The target is the manganese transport regulator from Coriobacteriia: MTRQDSSEDYLEAILAIRSKRGFCRNVDIAERLDLSRPSVTKAVARLSNLSLVEVVDHDVRLTTAGERLAEETLAKHRFFERMLLDTGVDAEVASKEACRMEHCISADSFEKLSSHLKRTRMSAQ

The starting antibody Fv, with heavy (HC) and light (LC) chains each numbered sequentially: VH: QITLKESGPTLVKPTQTLTLTCTFSGFSLSTIGILVSWIRQPPGKALEWLASISGSDNKLYNPSLKSRLTVTKDTSKNQVVLTMTNMDPVDTATYYCARHLMWVIDYWGQGTLVTVSS VL: DIQMTQSPSSLSTSVGDRVTITCRASQDIWSDLAWYQQKPGKAPKLLIAYADNLESGVASRFSGSGSGTDFTFTISSLQPEDVATYFCQQDYNLSLTFGQGTKLEIK

Co-folded model of the target and the binder:
């Protein structure tokens, strides 16, 4: 896993936690990603230095830049997960493989690929 | 040529289990990428998605209703069956089955009104 | 759950007028939004997929636009047969949700 991939996983996790609960703490991230708290603390500090998150009173918040990158990563995850599920891949496998696939494609290539597939809609007839 | 039709009881008593069958023609669940979805609409209210099933037996459920729902299929008969337990008067609605493909619902059944009352 | 909020809830206007209906998602859904028409006593009919893709056989006066959280459905020139309720729908997160609907009437 590259440093870029790790950042994307963290940002996506923070977005998901905040969407569900309205706030996000390091312990929530650690539980979601199955990581140690010291590892999460270091990663959150790095993301803050990159201006992708801000920590306010123990609440980990996405900056505008962090939110955009998180949203792009989530969009890739949702698309690949759905494609795998629709083709018959088991739900747990689809989620894990989508998580890997989301890091393998640029945002520009993803937009072109996903738009093409959606607009041509699979022939079921 | 693509059609779907819902069948089952139109009146159910509170606490009983509802079983609805969707019979469709013009497509098959053996085609990869097609799901059949169940959606309901209470009188005068918004549509609410219930469940979906694929030919590969992947099943999706509305999280708020998951404990009450079971969806199954018989691909050779072009049928999908929805079971909903512990019915209550608030579950009175028109129930639709529909073809679900590439993130959209492109064909709907005519719907069947199910009334839940004592 | 992703909540879909439509505006307005009802609209009364004249034949030939331009009609605009909006739909707002509670989070970014990219372009995974569809528009449906439902006439009284009938099942919904798909008009527009993927925010802006007009379905085959649907009149060209219908159109859609938008991405992210804000989406617009337009009827360029209202016809008598367009009296119906219109719904948006998202399928971004494996848990479909629908807007509450916009009831369209003619004055």

All structures and binding effects here were computed, not measured, and may be mistaken.

## Mutant 1: HC M102D

HC M102D was predicted to weaken binding relative to the starting design, the initial baseline. The methionine, in CDR-H3, had rested against target L117, R121 and M122. The mutant could not be placed reliably, so its contacts are unknown. A carboxylate may have been costly to bury among those aliphatic side chains, even with an arginine nearby.

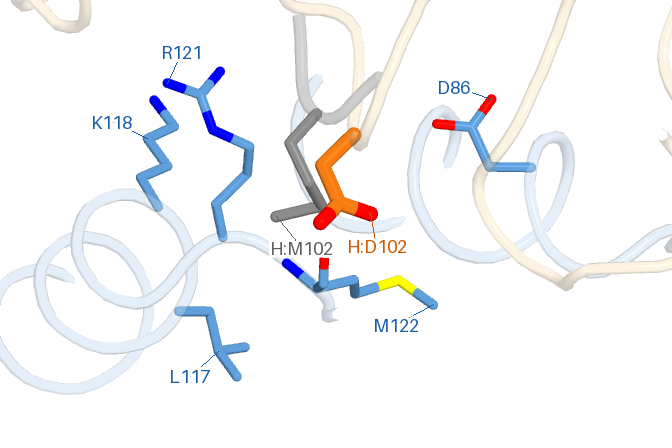
HC M102D overlaid on the baseline pose near target L117, R121 and M122, with the old side chain gray, the new one orange and target residues blue. Only one of the repeated predictions is pictured each time, with dashes for its possible hydrogen bonds; the text follows the consensus of the predictions, so the two can differ.

## Mutant 2: LC Y92W

The calculation disfavored LC Y92W. This CDR-L3 tyrosine had lain against target A75 and R78 and hydrogen-bonded to the A75 backbone. No dependable model of the new complex emerged, but tryptophan is bulkier and has no hydroxyl, so it plausibly could not reproduce that fit against the helix.

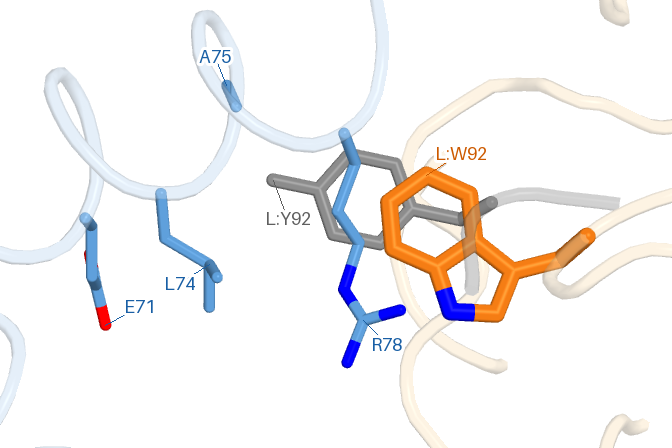
LC Y92W beside target E71, L74, A75 and R78.

## Mutant 3: LC A49P

LC A49P ranked worse than the baseline. The framework alanine had only grazed target R121, and the mutant's pose was uncertain, so the contacts explain little. Proline restricts the backbone and might have disturbed the adjoining CDR-L2, where LC Y50 and D52 met the target.

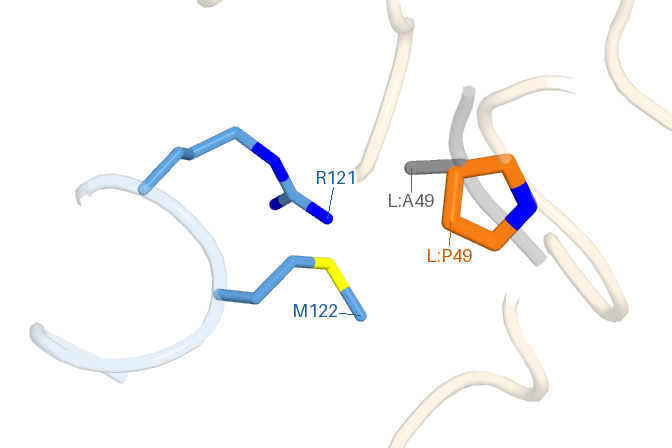
LC A49P with target R121 and M122.

## Mutant 4: LC W30V + LC N93D

The predicted effect of LC W30V + LC N93D was negative. The CDR-L1 tryptophan had covered target E72 and A75, while the CDR-L3 asparagine had just brushed target R78. Neither replacement could be located with confidence. Losing the broad indole surface is a reasonable explanation, but the swaps were not tested separately.

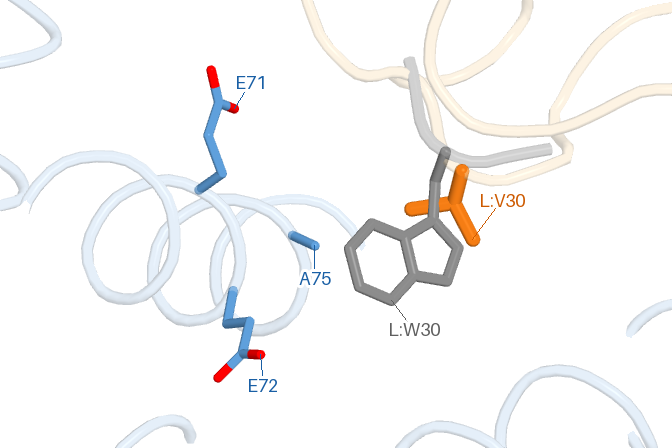
LC W30V superimposed on the baseline pose, with target E71, E72 and A75.

## Mutant 5: HC L35H + HC R99Q

Together, HC L35H + HC R99Q were disfavored. The CDR-H1 leucine had made only marginal contact with target D86, as had the CDR-H3 arginine with target A124. Those contacts do not account for the result, and the mutant gave no trustworthy pose. Either residue may have helped support the heavy-chain loops.

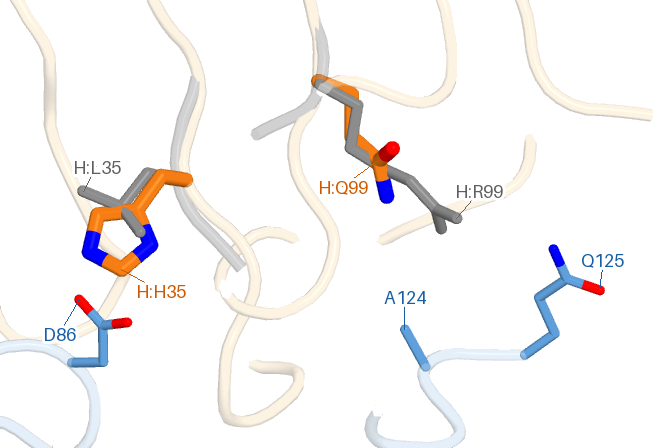
HC L35H + HC R99Q overlaid on the baseline pose, near target D86, A124 and Q125.

## Mutant 6: LC Y92F

LC Y92F was predicted to weaken binding. Phenylalanine retains the ring that had met target A75 and R78 but lacks the hydroxyl. Although the new pose was unresolved, so small a chemical change suggests that the hydrogen bond to the target A75 backbone mattered.

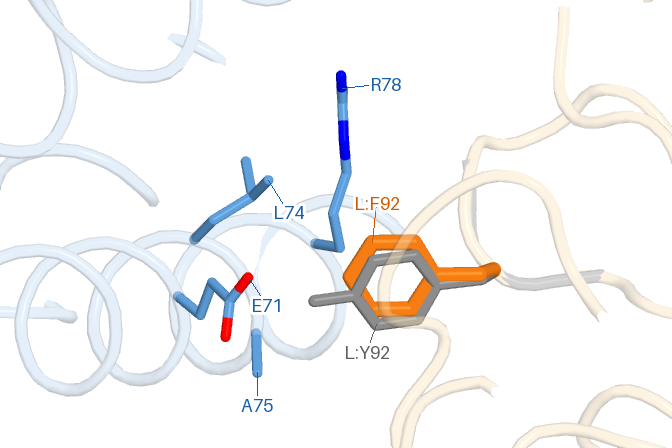
LC Y92F alongside target L74, A75 and R78.

## Mutant 7: HC N58Q

With HC N58Q, the design ranked worse. The CDR-H2 asparagine had hydrogen-bonded to the target backbone at L85 and V89, where a helix gives way to a loop. Glutamine carries the same amide one methylene farther out. Backbone partners have little freedom to adjust, so the extra reach may have spoiled the geometry, though there was no reliable structure to confirm it.

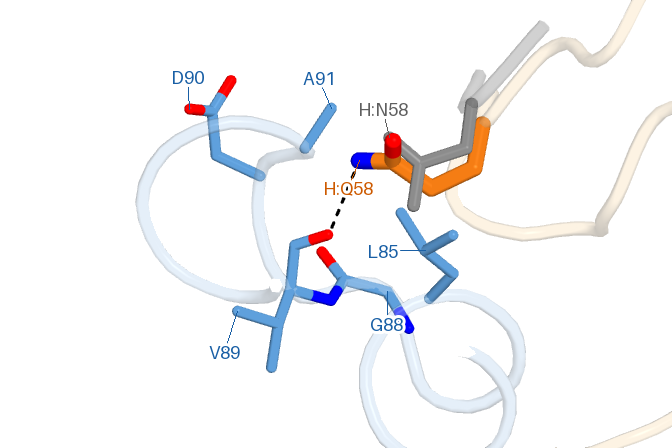
HC N58Q near target L85, G88, V89 and A91.

## Mutant 8: LC D52R

LC D52R had a negative predicted effect, leaving the starting design as the baseline. The CDR-L2 aspartate had formed a salt bridge with target R119. The new arginine's position was uncertain, but reversing the charge would be expected to replace that attraction with repulsion.

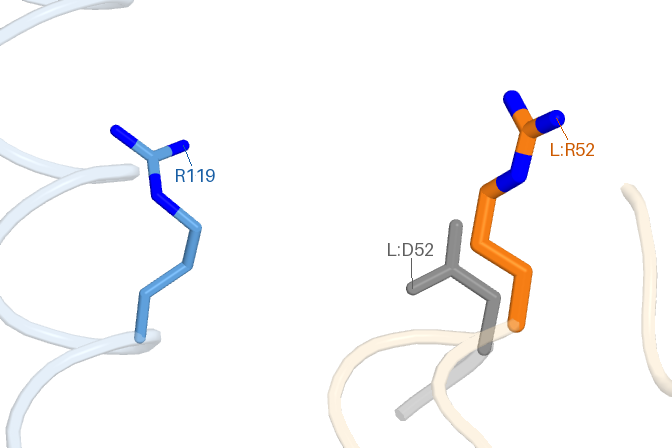
LC D52R and target R119.

## Mutant 9: HC S54Y

HC S54Y was strongly favored by the calculation and became the baseline. The CDR-H2 serine had made no lasting contact with the target. Tyrosine reached across to lie against target L85 and D86 and hydrogen-bonded to D86. The large gain probably came from filling unused space with a ring that also supplied a polar partner for the carboxylate.

Elsewhere, LC Y50 gained contact with target R119 and LC N93 with target R78, while HC N58 lost its hydrogen bond to the target L85 backbone.

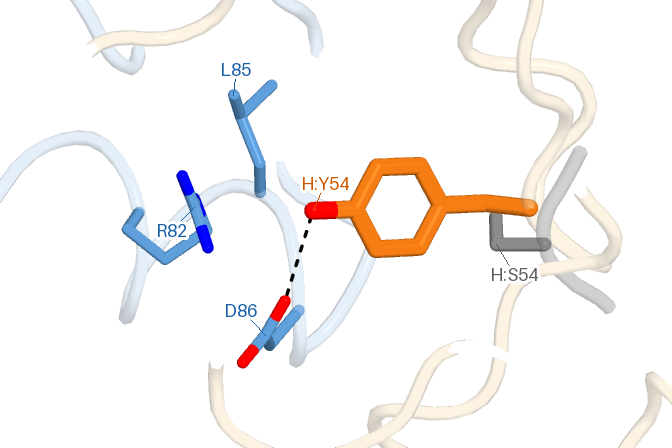
HC S54Y with target R82, L85 and D86.

## Mutant 10: HC L101I + HC M102G

The modelled interface improved with HC L101I + HC M102G, and both swaps were carried forward. In the baseline containing HC Y54, the leucine had only skimmed target R121 and M122, and the methionine had leaned on R121. Afterward, isoleucine still grazed R121 and glycine made no steady contact. Target R121 also lost its packing with HC V104 and its salt bridge with HC D106, and LC L94 lost contact with target L85.

These losses do not explain an improvement. Glycine may have let CDR-H3 relax without the charge that aspartate had brought to the same position, but neither swap can be credited alone.

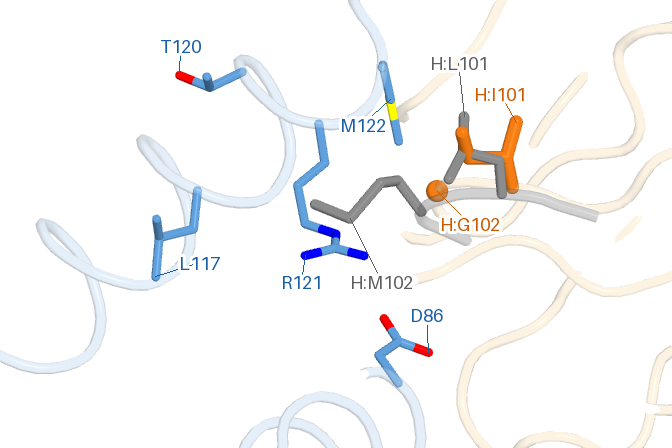
HC L101I + HC M102G near target L117, R121 and M122.

## Mutant 11: LC D28N

LC D28N was predicted to strengthen binding and joined the baseline. The CDR-L1 aspartate had sat close to target E71, placing negative charges side by side. Asparagine, similar in size but neutral, touched E71 only lightly. The benefit most likely came from relieving repulsion, since no new bond appeared.

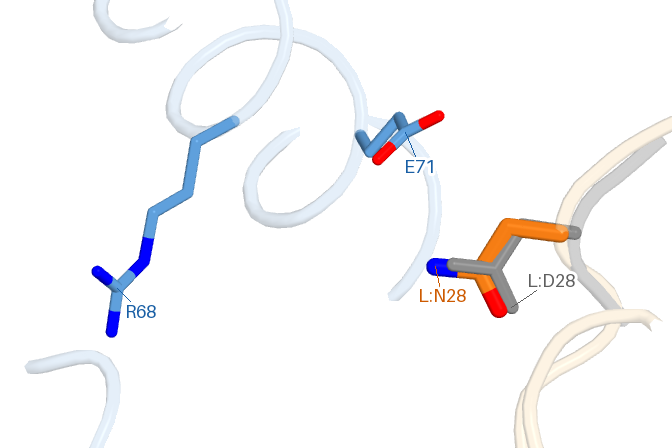
LC D28N beside target R68 and E71.

## Mutant 12: HC W103F + LC Y92F

HC W103F + LC Y92F ranked worse than the updated baseline. The CDR-H3 tryptophan had nestled among target F79, R82, M83 and K118, and the smaller phenylalanine no longer reached F79. LC F92 kept the tyrosine's packing against target L74, A75 and R78 but lost the hydrogen bond to the A75 backbone. New contacts from LC L94 to target E81 and L85 did not compensate. Because LC Y92F had already been disfavored alone, the cost of HC W103F remains unclear.

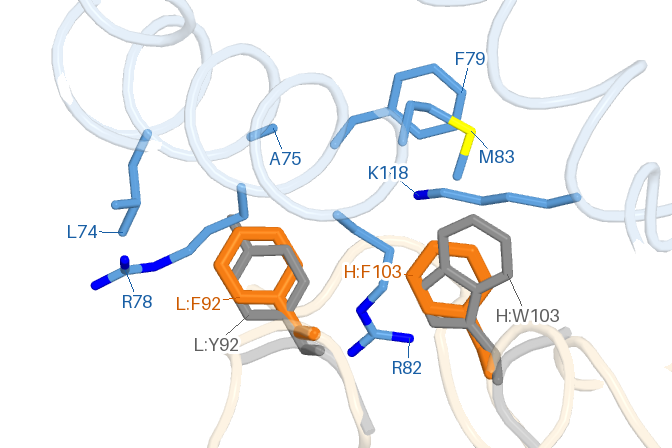
HC W103F + LC Y92F among target A75, R78, F79, R82, M83 and K118.

## Mutant 13: HC W103D + LC W30Y

The modelled interface deteriorated sharply with HC W103D + LC W30Y. Aspartate formed a salt bridge with target R82 but gave up the tryptophan's packing against F79, R82, M83 and K118. LC Y30 retained target A75 while losing E71 and E72. Target R119 also lost its contacts with LC Y50 and D52, although LC L94 picked up target E81. The new charge pair was probably a poor exchange for so much aromatic surface, though the penalty cannot be divided between the swaps.

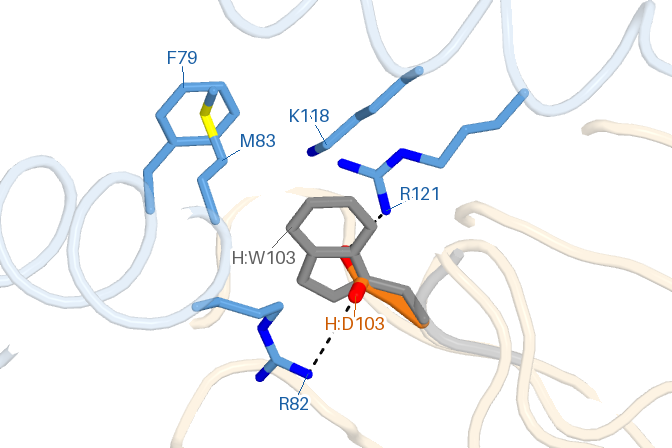
HC W103D with target F79, R82, M83 and K118.

## Mutant 14: HC W103F + LC Y50D

HC W103F + LC Y50D ranked far worse. This time phenylalanine kept the tryptophan's target partners, including F79. The CDR-L2 tyrosine had lain along target K118 and R119, whereas aspartate scarcely reached K118. LC D91 also lost a backbone hydrogen bond with target R82.

The contacts point toward the tyrosine's removal, although no mutant isolated it. Lysine and arginine have long aliphatic stems, and a ring lying across them can serve better than a short acid that fails to reach their charged tips.

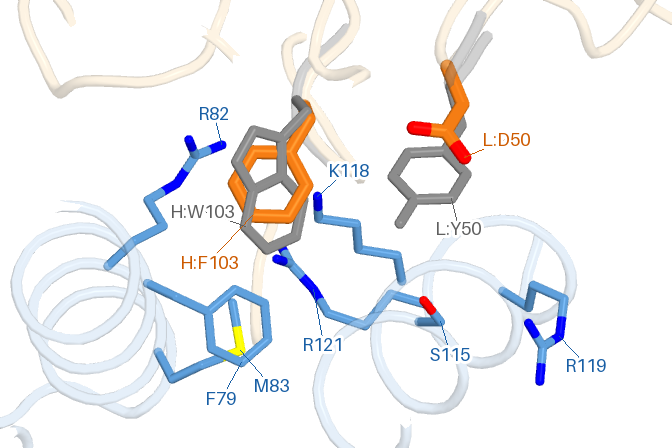
HC W103F + LC Y50D near target F79, R82, M83, K118 and R119.

## Mutant 15: LC Y92M

The calculation disfavored LC Y92M. Methionine kept contact with target A75 but lost L74, R78 and the backbone hydrogen bond. Its neighbors rearranged: LC Q27 met target E71, LC W30 traded target E71 for E111, and LC L94 reached target R78. HC I32 lost target T87, and the backbone hydrogen bond between LC D91 and target R82 disappeared. A flexible hydrophobic chain apparently could not replace a rigid ring with a polar tip.

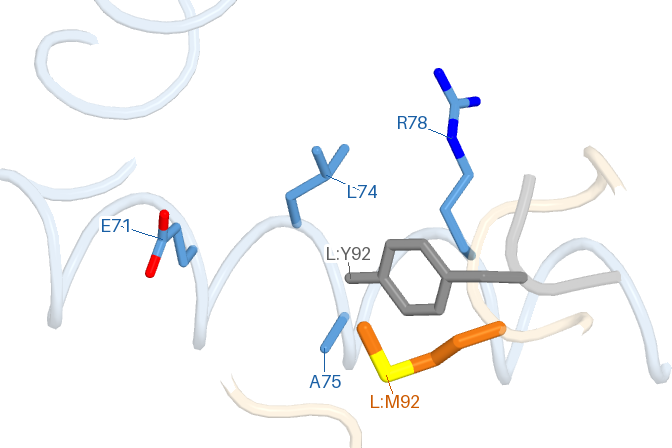
LC Y92M beside target E71, L74, A75 and R78.

## Mutant 16: LC Y92V

For LC Y92V, the predicted effect was negative. The short, branched valine made only glancing contact with target A75 and R78, without the tyrosine's hydrogen bond. LC W30 also lost target E71 and E72. LC Y50 gained packing and a hydrogen bond with target S115, and LC L94 reached target E81, but these seemingly did not offset the looser fit around target A75.

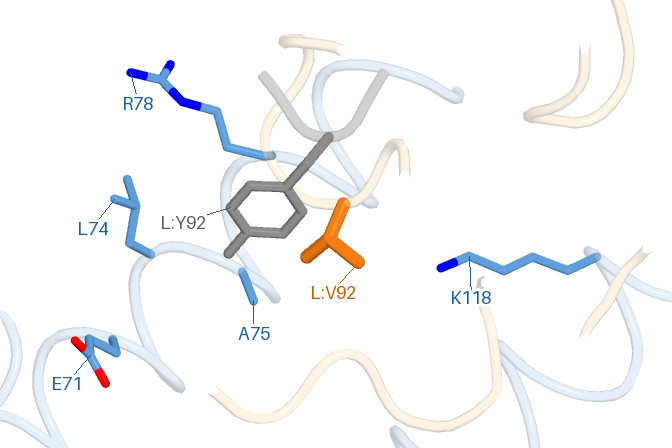
LC Y92V with target E71, L74, A75 and R78.

## The resulting design

The best design overall was mutant 11, carrying HC S54Y + HC L101I + HC M102G + LC D28N. It ranked far better than the start, and its interface was modelled with confidence.

Its sequence: VH: QITLKESGPTLVKPTQTLTLTCTFSGFSLSTIGILVSWIRQPPGKALEWLASIYGSDNKLYNPSLKSRLTVTKDTSKNQVVLTMTNMDPVDTATYYCARHIGWVIDYWGQGTLVTVSS VL: DIQMTQSPSSLSTSVGDRVTITCRASQNIWSDLAWYQQKPGKAPKLLIAYADNLESGVASRFSGSGSGTDFTFTISSLQPEDVATYFCQQDYNLSLTFGQGTKLEIK

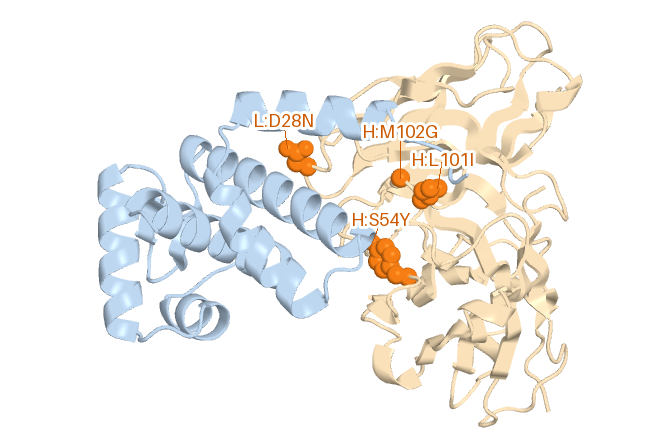
The whole final complex, with the target pale blue, the binder pale orange and side chains that differ from the start as orange spheres.

## What this target wants from a binder

The predictions favored aromatic side chains against the target's helices. Tyrosine at HC 54, meeting target L85 and D86, gave the largest gain. Tyrosine at LC 92 outranked tryptophan, phenylalanine, methionine and valine, probably because it combined packing with a hydrogen bond to the target A75 backbone. HC W103 against target F79 and M83, LC W30 against target E72 and A75, and LC Y50 against target K118 and R119 also appeared worth keeping, though they were changed only in paired swaps.

Around those rings, the models favored matched charges and precise polar contacts. LC D32, D52, E55 and D91 paired with target K118, R119, R121 and R82, respectively, while neutral asparagine was preferred at LC 28, beside target E71. Asparagine at HC 58 suited the target backbone at V89 and A91, and HC G33 bonded backbone to backbone with target D86. Glycine at HC 102 was favored together with isoleucine at HC 101, so bulk at HC 102 seemed dispensable.

The calculations argued against aspartate at HC 102 or LC 28, arginine at LC 52, proline at LC 49, a longer amide at HC 58, and trading aromatic packing for a short acid simply because a basic target residue lay nearby.